# A two-helix minibinder against a Nitrospirota four helix bundle protein

A tyrosine lies in the middle of the binding site on this four helix bundle protein from Nitrospirota, surrounded by arginines, acidic side chains and hydrophobic patches.

Target sequence: MKAITSFEDLDVWIVGRDIRRELYNLAARLPKQEQYVIAQQIRAASISLTSNIAEGYGRFHYKENVQFCRIARGSAYELLDHLITCKDLGYLDDQGHDTLRSKLLRFIQLVNGYIRSIGKSARTDDVKPPLASLPRLTNDD

Starting binder: DREEYARLRQEYRAEFRAYKEYQEKVLAAGDEPSPEDPDKLDAMLDRLWEIAMQLIAVEAELRAQ

Backbone model:
């Protein structure tokens, strides 16, 4: 079993980070007239891919984590439409569009798998946070 | 083909807008969402996935022409 000690260890977060970097590069390359709306929307949705995974990871209740995962997944669907718009306007060729779309579709599938893993962990770790172990000295009088 | 593509794009955008509005309502409810809310959110996302797959298929047809 892979040791998870931070949201940075989650495959879904790592893939989202890579997508975020590529989409920031795309947004920066868009013409000046696009910097008011679509570039800002692309950047905001790209941040949402990773920030919501991280936020959900920090939540004590697994149902809250899943809700943040849904927000991240929704942002991926938003980005799919923005990529088509960029292709229609000539800012992406077919290869550039298809590559980023494939990464977003993989991200969505990873979120789905992550949500399922949260459900499994919740069933096995339903207890309140464990108390810190304290050394116990036996006193034989 | 181009008409089907445009229809699917419009359907995708409409479904996404509906999903965002519903998701924001569920989040605003905090700890008191309806028991069916997670299932409805998942169904909307499944529909978005289905529309995305249809868009990919129509794109492939248009590029082959």
């Amino acid at each position: 079993m892979k040791a998870i000690t931070s949201f940075e260890d989650l495959d879904v977060w790592i893939v989202g980070r890579d997508i975020r970097r590529e989409l920031y590069n795309l947004a920066a390359r868009l013409p000046k007239q696009e910097q008011y709306v679509i570039a800002q929307q692309i950047r905001a949705a790209s941040i949402s891919l990773t920030s919501n995974i991280a936020e959900g990871y920090g939540r004590f209740h697994y149902k809250e984590n899943v809700q943040f995962c849904r927000i991240a997944r929704g942002s991926a669907y938003e980005l799919l439409d923005h990529l088509i718009t960029c292709k229609d306007l000539g800012y992406l060729d077919d290869q550039g569009h298809d590559t980023l779309r494939s990464k977003l579709l993989r991200f969505i599938q990873l979120v789905n798998g992550y949500i399922r893993s949260i459900g499994k962990s919740a069933r096995t770790d339903d207890v309140k946070p464990p108390l810190a172990s304290l050394p116990r000295l036996t006193n034989d009088d | 083909d181009r008409e089907e593509y445009a229809r699917l794009r419009q359907e995708y955008r409409a479904e996404f807008r509906a999903y965002k509005e519903y998701q924001e309502k569920v989040l605003a409810a905090g700890d008191e969402p309806s028991p069916e809310d997670p299932d409805k959110l998942d169904a909307m996302l499944d529909r978005l996935w289905e529309i995305a797959m249809q868009l990919i298929a129509v794109e492939a047809e248009l590029r082959a022409q």

That tyrosine is target Y77, and both binder helices meet it. Every structure here, like every gain, loss or neutral result, is a computational estimate rather than a measurement. Each trial makes replacements in the baseline, the best binder so far, and is compared with it.

## The second helix and its neighbours

Trial 1 makes A52M in helix 2, where the alanine has no lasting contact with the target. The modelled interface improves greatly, and A52M enters the baseline. The methionine reaches target L80, probably covering hydrophobic surface that a methyl group is too short to touch.

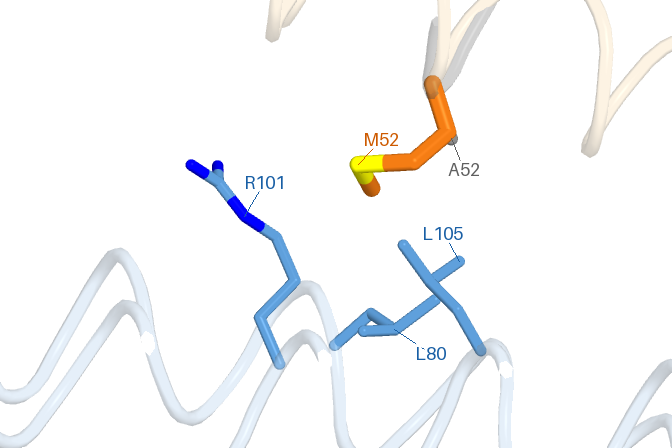
A52M, with the old side chain in gray, the new one in orange, and target L80, R101 and L105 in blue. Only one of the repeated predictions is pictured each time, with dashes for its possible hydrogen bonds; the text goes by what most predictions agree on, which may be fewer bonds.

Trial 2 is P38L/E59D. Binder P38 grazes target R70, while E59 forms salt bridges with target K87 and R101. The modelled interface is essentially unchanged, and the baseline stays. L38 rests against R70 as binder L41 loses that contact, and the shorter D59 keeps only the K87 bridge. Binder E32 also pairs with target K63, so gains and losses may cancel.

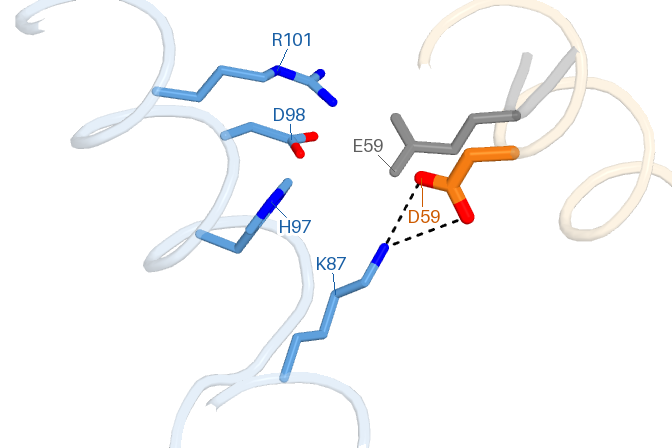
E59D beside target K87, H97, D98 and R101.

Trial 3 combines P38V/I56R/R63M. P38 skims target R70, I56 lies against target R101, and R63 pairs with target D94 and D98. The modelled interface deteriorates sharply. V38 meets R70, but R56 puts a positive charge beside R101, and M63 touches D94 without either salt bridge. Repulsion and lost charge pairing could both contribute.

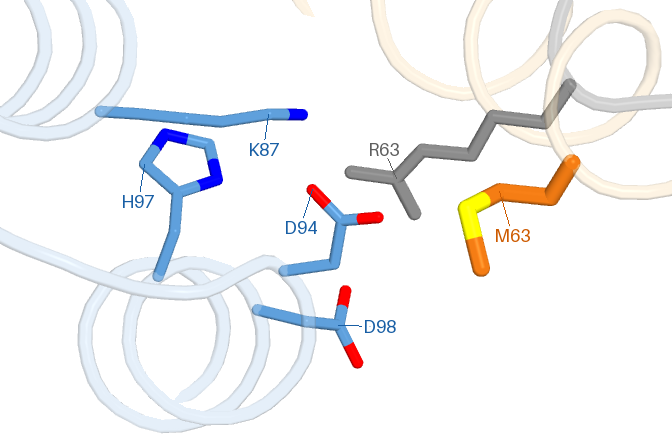
R63M with target K87, D94, H97 and D98.

In trial 4, Y5M/L27Y/M53F replaces residues that respectively brush target I84, lean on I71 and meet L105. A large deterioration of the modelled interface follows. F53 still reaches L105, but M5 has no steady partner and Y27 only grazes target Q67. Binder R9 and Y19 also lose polar contacts. Poorer seating of helix 1 is plausible, though no single replacement can be blamed.

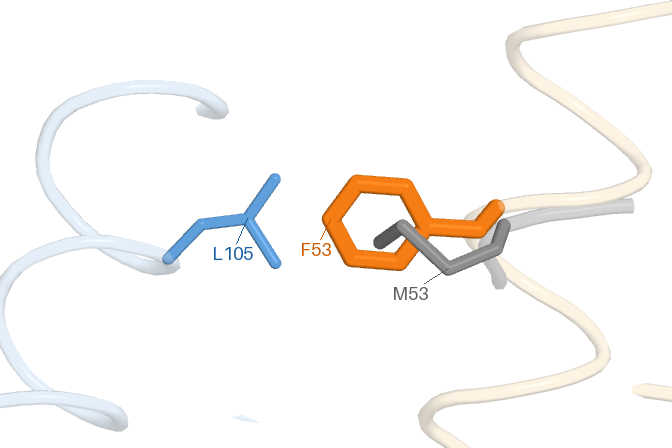
M53F next to target L105.

## The central helix around Y77

Trial 5 makes F16H/D42Y. F16 lies against target Y77 and E78, and D42 bridges to target R70 and R73. The modelled interface deteriorates markedly. H16 keeps both neighbours and hydrogen-bonds to the backbone of target G74, while Y42 touches and hydrogen-bonds to R70. The new bonds apparently cannot make up for losing the salt bridges, the more hydrophobic ring at 16, or both.

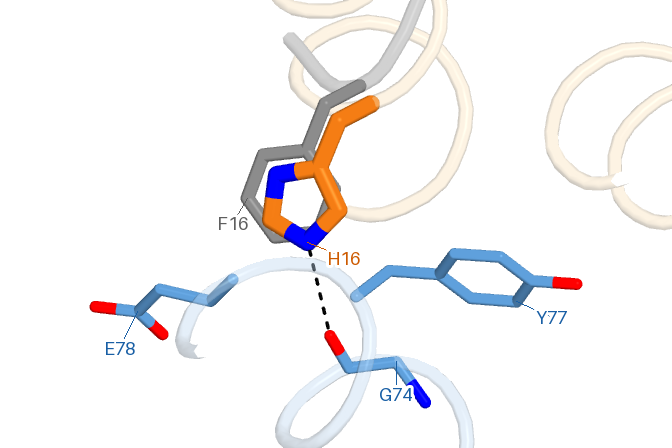
F16H with target G74, Y77 and E78.

Trial 6 introduces Y5F/Y22L in helix 1, where Y5 brushes target I84 and Y22 has no stable partner. The modelled interface improves, and both replacements are carried forward. F5 settles against I84, a natural match for a nonpolar ring, while L22 stays off the target. Binder D46 takes over the bridge to target R73 from D42. Closer packing at position 5 may explain the gain, but neither replacement is tested alone.

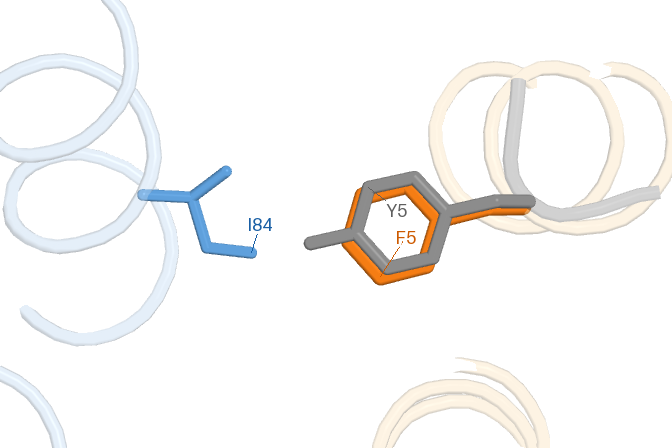
Y5F beside target I84.

## The edge near R70 and I71

Trial 7 is E15T/A29L/P38L. Only P38 reaches the target, lightly, at R70. The modelled interface holds level, so the baseline stands. T15 and L29 find no partners, and L38 merely skims R70, suggesting that these positions contribute little here.

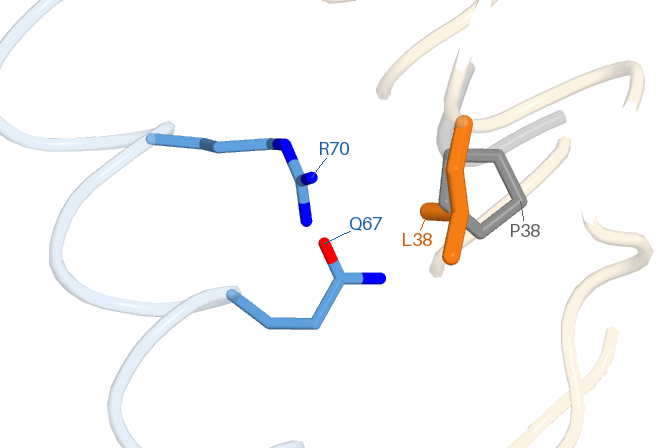
P38L with target Q67 and R70.

Trial 8 makes Q23R/L48R, where Q23 contacts target I71 and L48 lies against target Y77. Here the modelled interface deteriorates severely. Both arginines keep those neighbours, but binder F16 loses Y77, and new contacts around the end of helix 1 do not compensate. Placing charges against largely nonpolar surfaces, near the target's own arginines, is a likely cost.

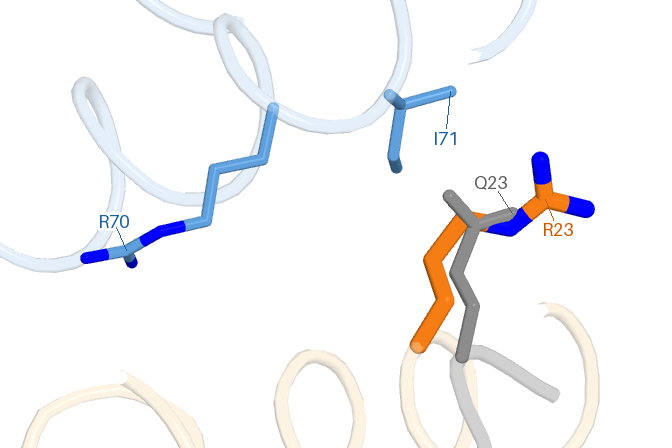
Q23R near target R70 and I71.

Trial 9, P35D, replaces a proline early in helix 2 that has no steady target contact. There is no appreciable change in the modelled interface, and the proline stays. The aspartate also lacks a partner, which probably explains the indifference.

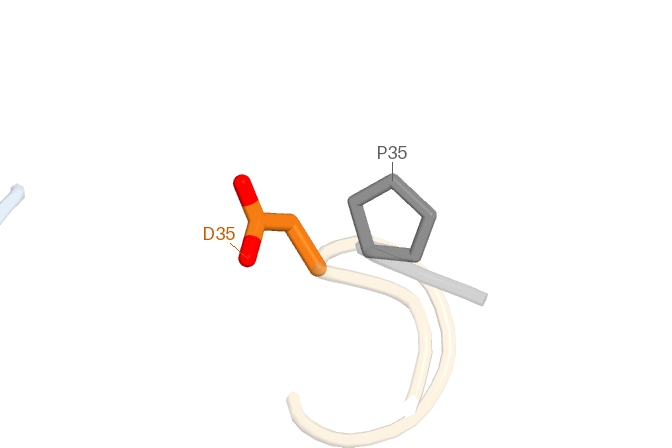
P35D, with the old binder laid onto the new pose and no target residue close enough to draw.

Trial 10 makes D39A one turn along, at another residue without a target partner. The modelled interface remains about the same, and D39 is retained. Alanine makes no contact either. The bridge from binder D46 to target R73 disappears, suggesting that this pairing is dispensable.

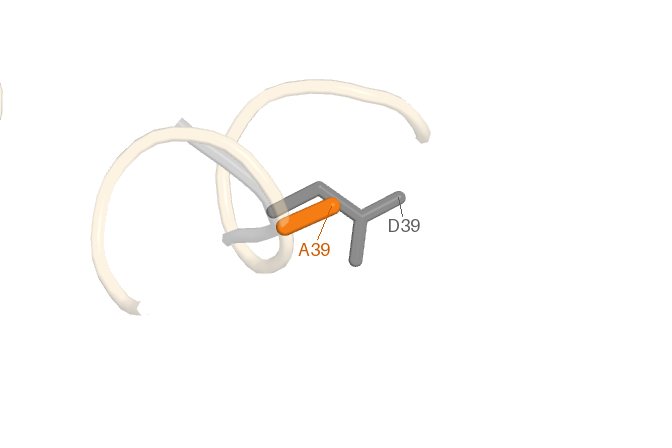
D39A, with no target residue near enough to show.

## The side chains flanking Y77

Trial 11 pairs F16H/L48F. Both original residues touch target Y77, and F16 also covers G74 and E78. The modelled interface deteriorates substantially. H16 again bonds to the G74 backbone but now loses Y77, while F48 keeps it. Both designs containing H16 fare badly, hinting that polarity is unwelcome there, although the bulkier residue at 48 may share responsibility.

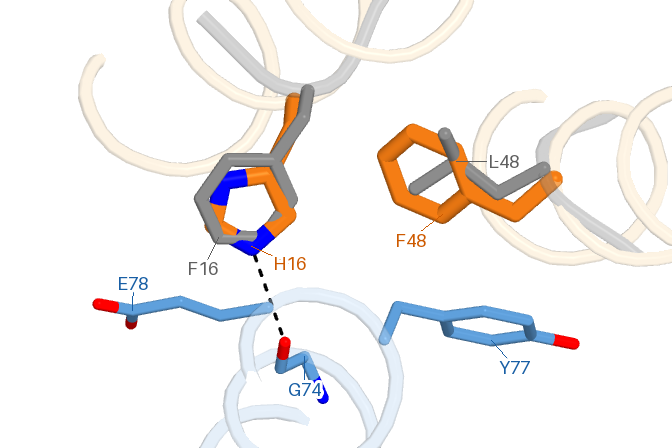
F16H/L48F around target G74, Y77 and E78.

Trial 12 is Y12L. This binder tyrosine lies against target Y77 and D81 and hydrogen-bonds to the Y77 backbone. The modelled interface deteriorates. Leucine holds none of these contacts, presumably because it lacks both the ring's reach and the hydroxyl.

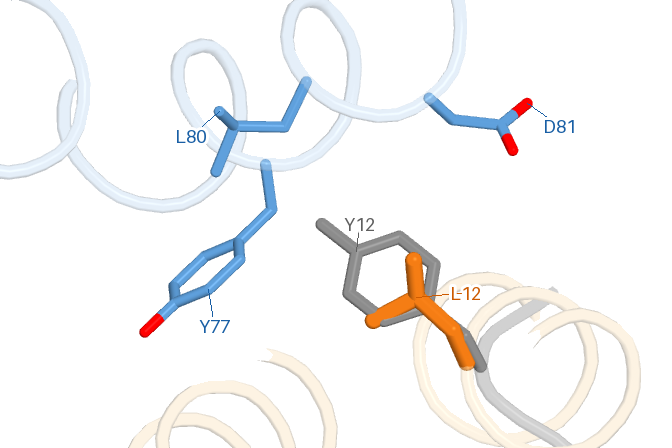
Y12L with target Y77, L80 and D81.

## The basic patches at R70 and R101

Trial 13 combines Y19F/P38L/E59D. Y19 covers target G74 and hydrogen-bonds to the R70 backbone, P38 grazes R70, and E59 bridges to target K87 and R101. The modelled interface improves, and all three join the baseline. F19 stays over G74 without the hydrogen bond, L38 meets R70, and D59 keeps the K87 bridge. P38L/E59D is neutral in trial 2, which points toward Y19F, perhaps because a nonpolar ring suits the flat surface over glycine. That comparison uses an earlier baseline, so the attribution is tentative.

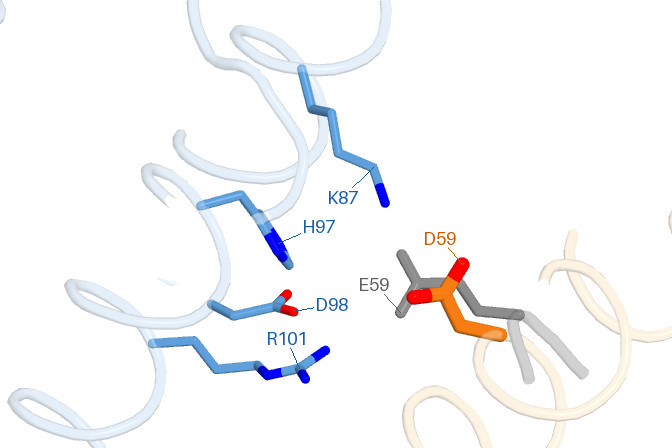
E59D among target K87, H97, D98 and R101.

Trial 14 makes I56D, where isoleucine rests against target R101. The modelled interface deteriorates drastically. The binder can no longer be placed reliably, so there are no new contacts to interpret. An acid might seem a good partner for arginine, but this position probably needs nonpolar contact with the arginine's hydrocarbon stem, a reading that also fits I56R in trial 3.

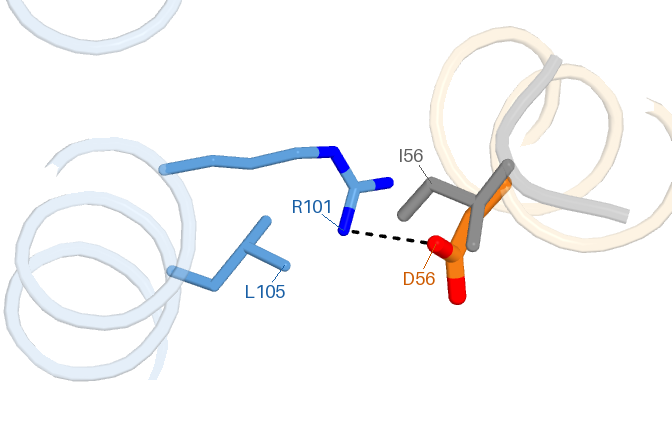
I56D with target R101 and L105.

Trial 15 is L27S/D31S/L38G. L27 touches target I71, loop residue D31 has no partner, and L38 contacts target R70. The modelled interface comes out much the same, leaving the baseline in place. S27 and G38 only brush those neighbours, and S31 remains free. Binder E32 and P33 gain contacts with target K63 and Q67, which may offset the lost packing.

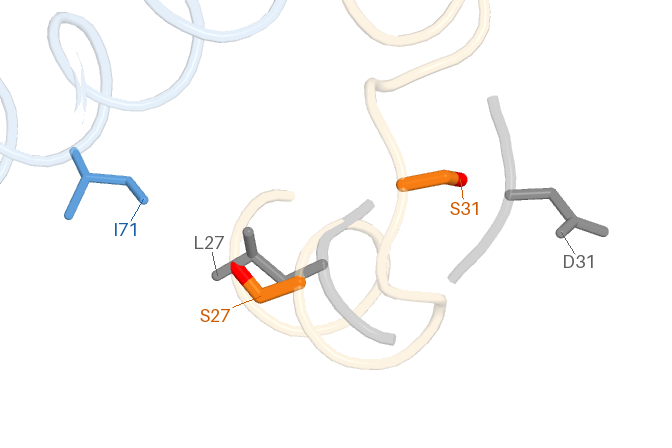
D31S and L27S near target I71, with the old binder laid onto the new pose.

Trial 16, D42S, replaces the aspartate paired with target R70. The result is a steep deterioration of the modelled interface. Serine makes no lasting contact, the binder shifts, and its L41 comes away from R70. The salt bridge appears to anchor this end of helix 2, consistent with the result for the design containing D42Y.

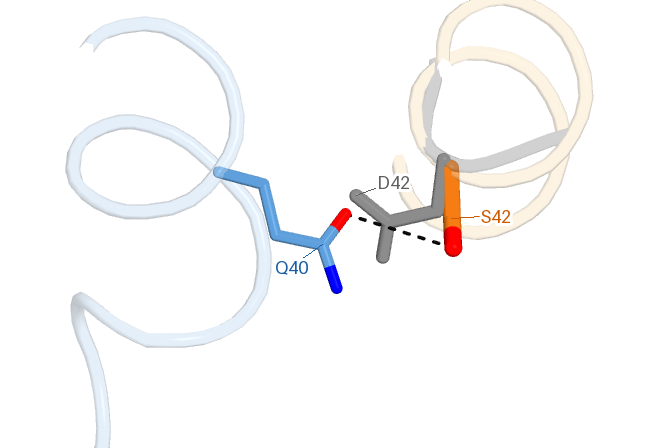
D42S with target Q40, the old binder laid onto the new pose.

## The acidic patch at D81 and D88

Trial 17 makes R9Q/P33E/E50N. R9 forms salt bridges with target D81 and D88, hydrogen-bonds to T85 and the D81 backbone, and lies along I84. P33 skims target Q67, and E50 has no partner. The modelled interface deteriorates greatly. E33 gains a hydrogen bond to Q67 and N50 stays free, but Q9 retains only glancing contacts, and helix 2 loses some contact with target R70 and R73. Loss of the R9 network is the likeliest cause, though it is not isolated.

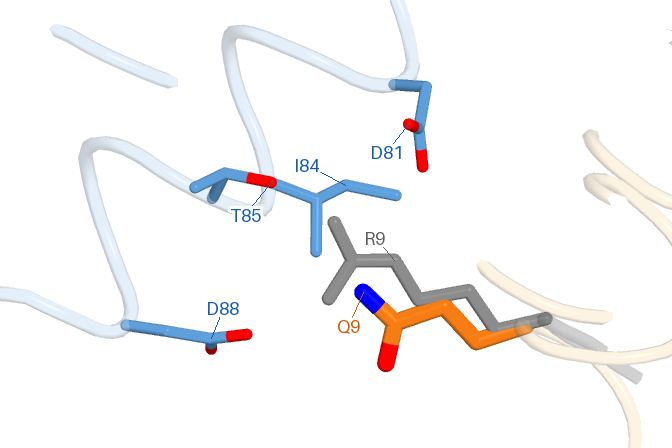
R9Q with target D81, I84, T85 and D88.

Trial 18 is R13K/L48I. R13 pairs with target D81, and L48 sits against target Y77. The modelled interface deteriorates heavily. K13 touches D81 without a salt bridge, I48 still meets Y77, and binder L45 and D46 lose target R70 and R73, respectively. Charge and hydrophobicity are conserved, so shape probably matters, whether arginine's broad guanidinium, leucine's branching or both.

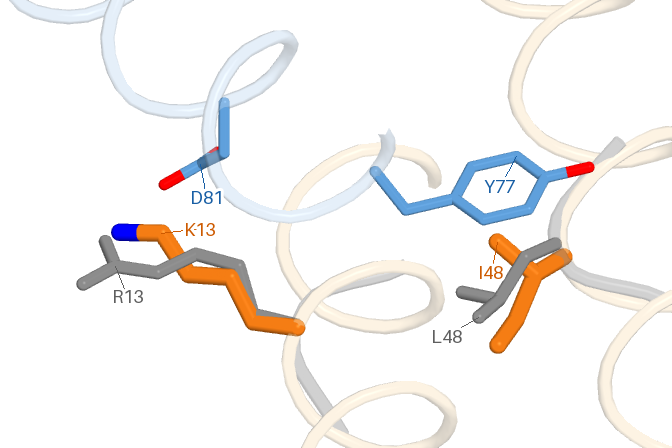
R13K/L48I beside target Y77 and D81.

## The whole interface

The best design comes from trial 13 and carries Y5F/Y19F/Y22L/P38L/A52M/E59D. Its modelled interface is confidently predicted and improves greatly on the starting one.

Final binder: DREEFARLRQEYRAEFRAFKELQEKVLAAGDEPSPEDLDKLDAMLDRLWEIMMQLIAVDAELRAQ

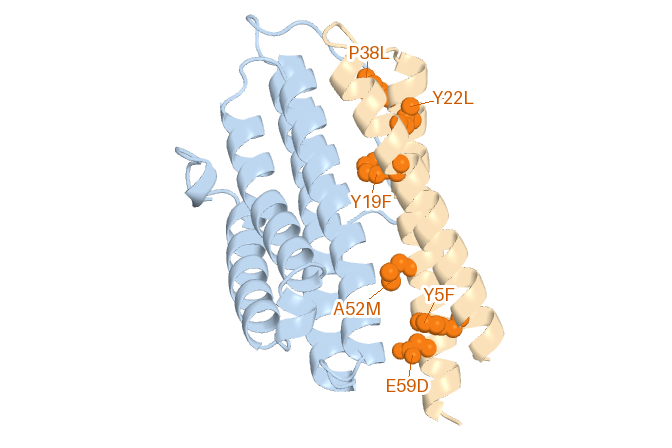
The final complex, with the target pale blue, the binder pale orange, and side chains that differ from the start as orange spheres.

The predictions favor a binder that surrounds target Y77 with aromatic and aliphatic side chains: Y12, F16 and L48, alongside L45 and W49, which are never varied. They also favor extending nonpolar contact outward, most clearly with M52 against target L80 and I56 against target R101. Phenylalanines at 5 and 19 belong to improved designs, although each arrives with other replacements.

Around this core, the favored charges are binder arginines at 9 and 13 facing the acidic patch, an aspartate at 42 facing target R70, and possibly R63 facing target D94 and D98. Binder positions 15, 29, 31, 35, 38 and 39 appear tolerant. The predictions argue against charge at 56, a leucine at 12 and loss of the acid at 42. On the weaker evidence of combined replacements, they also discourage histidine at 16 and even conservative changes at 13 and 48.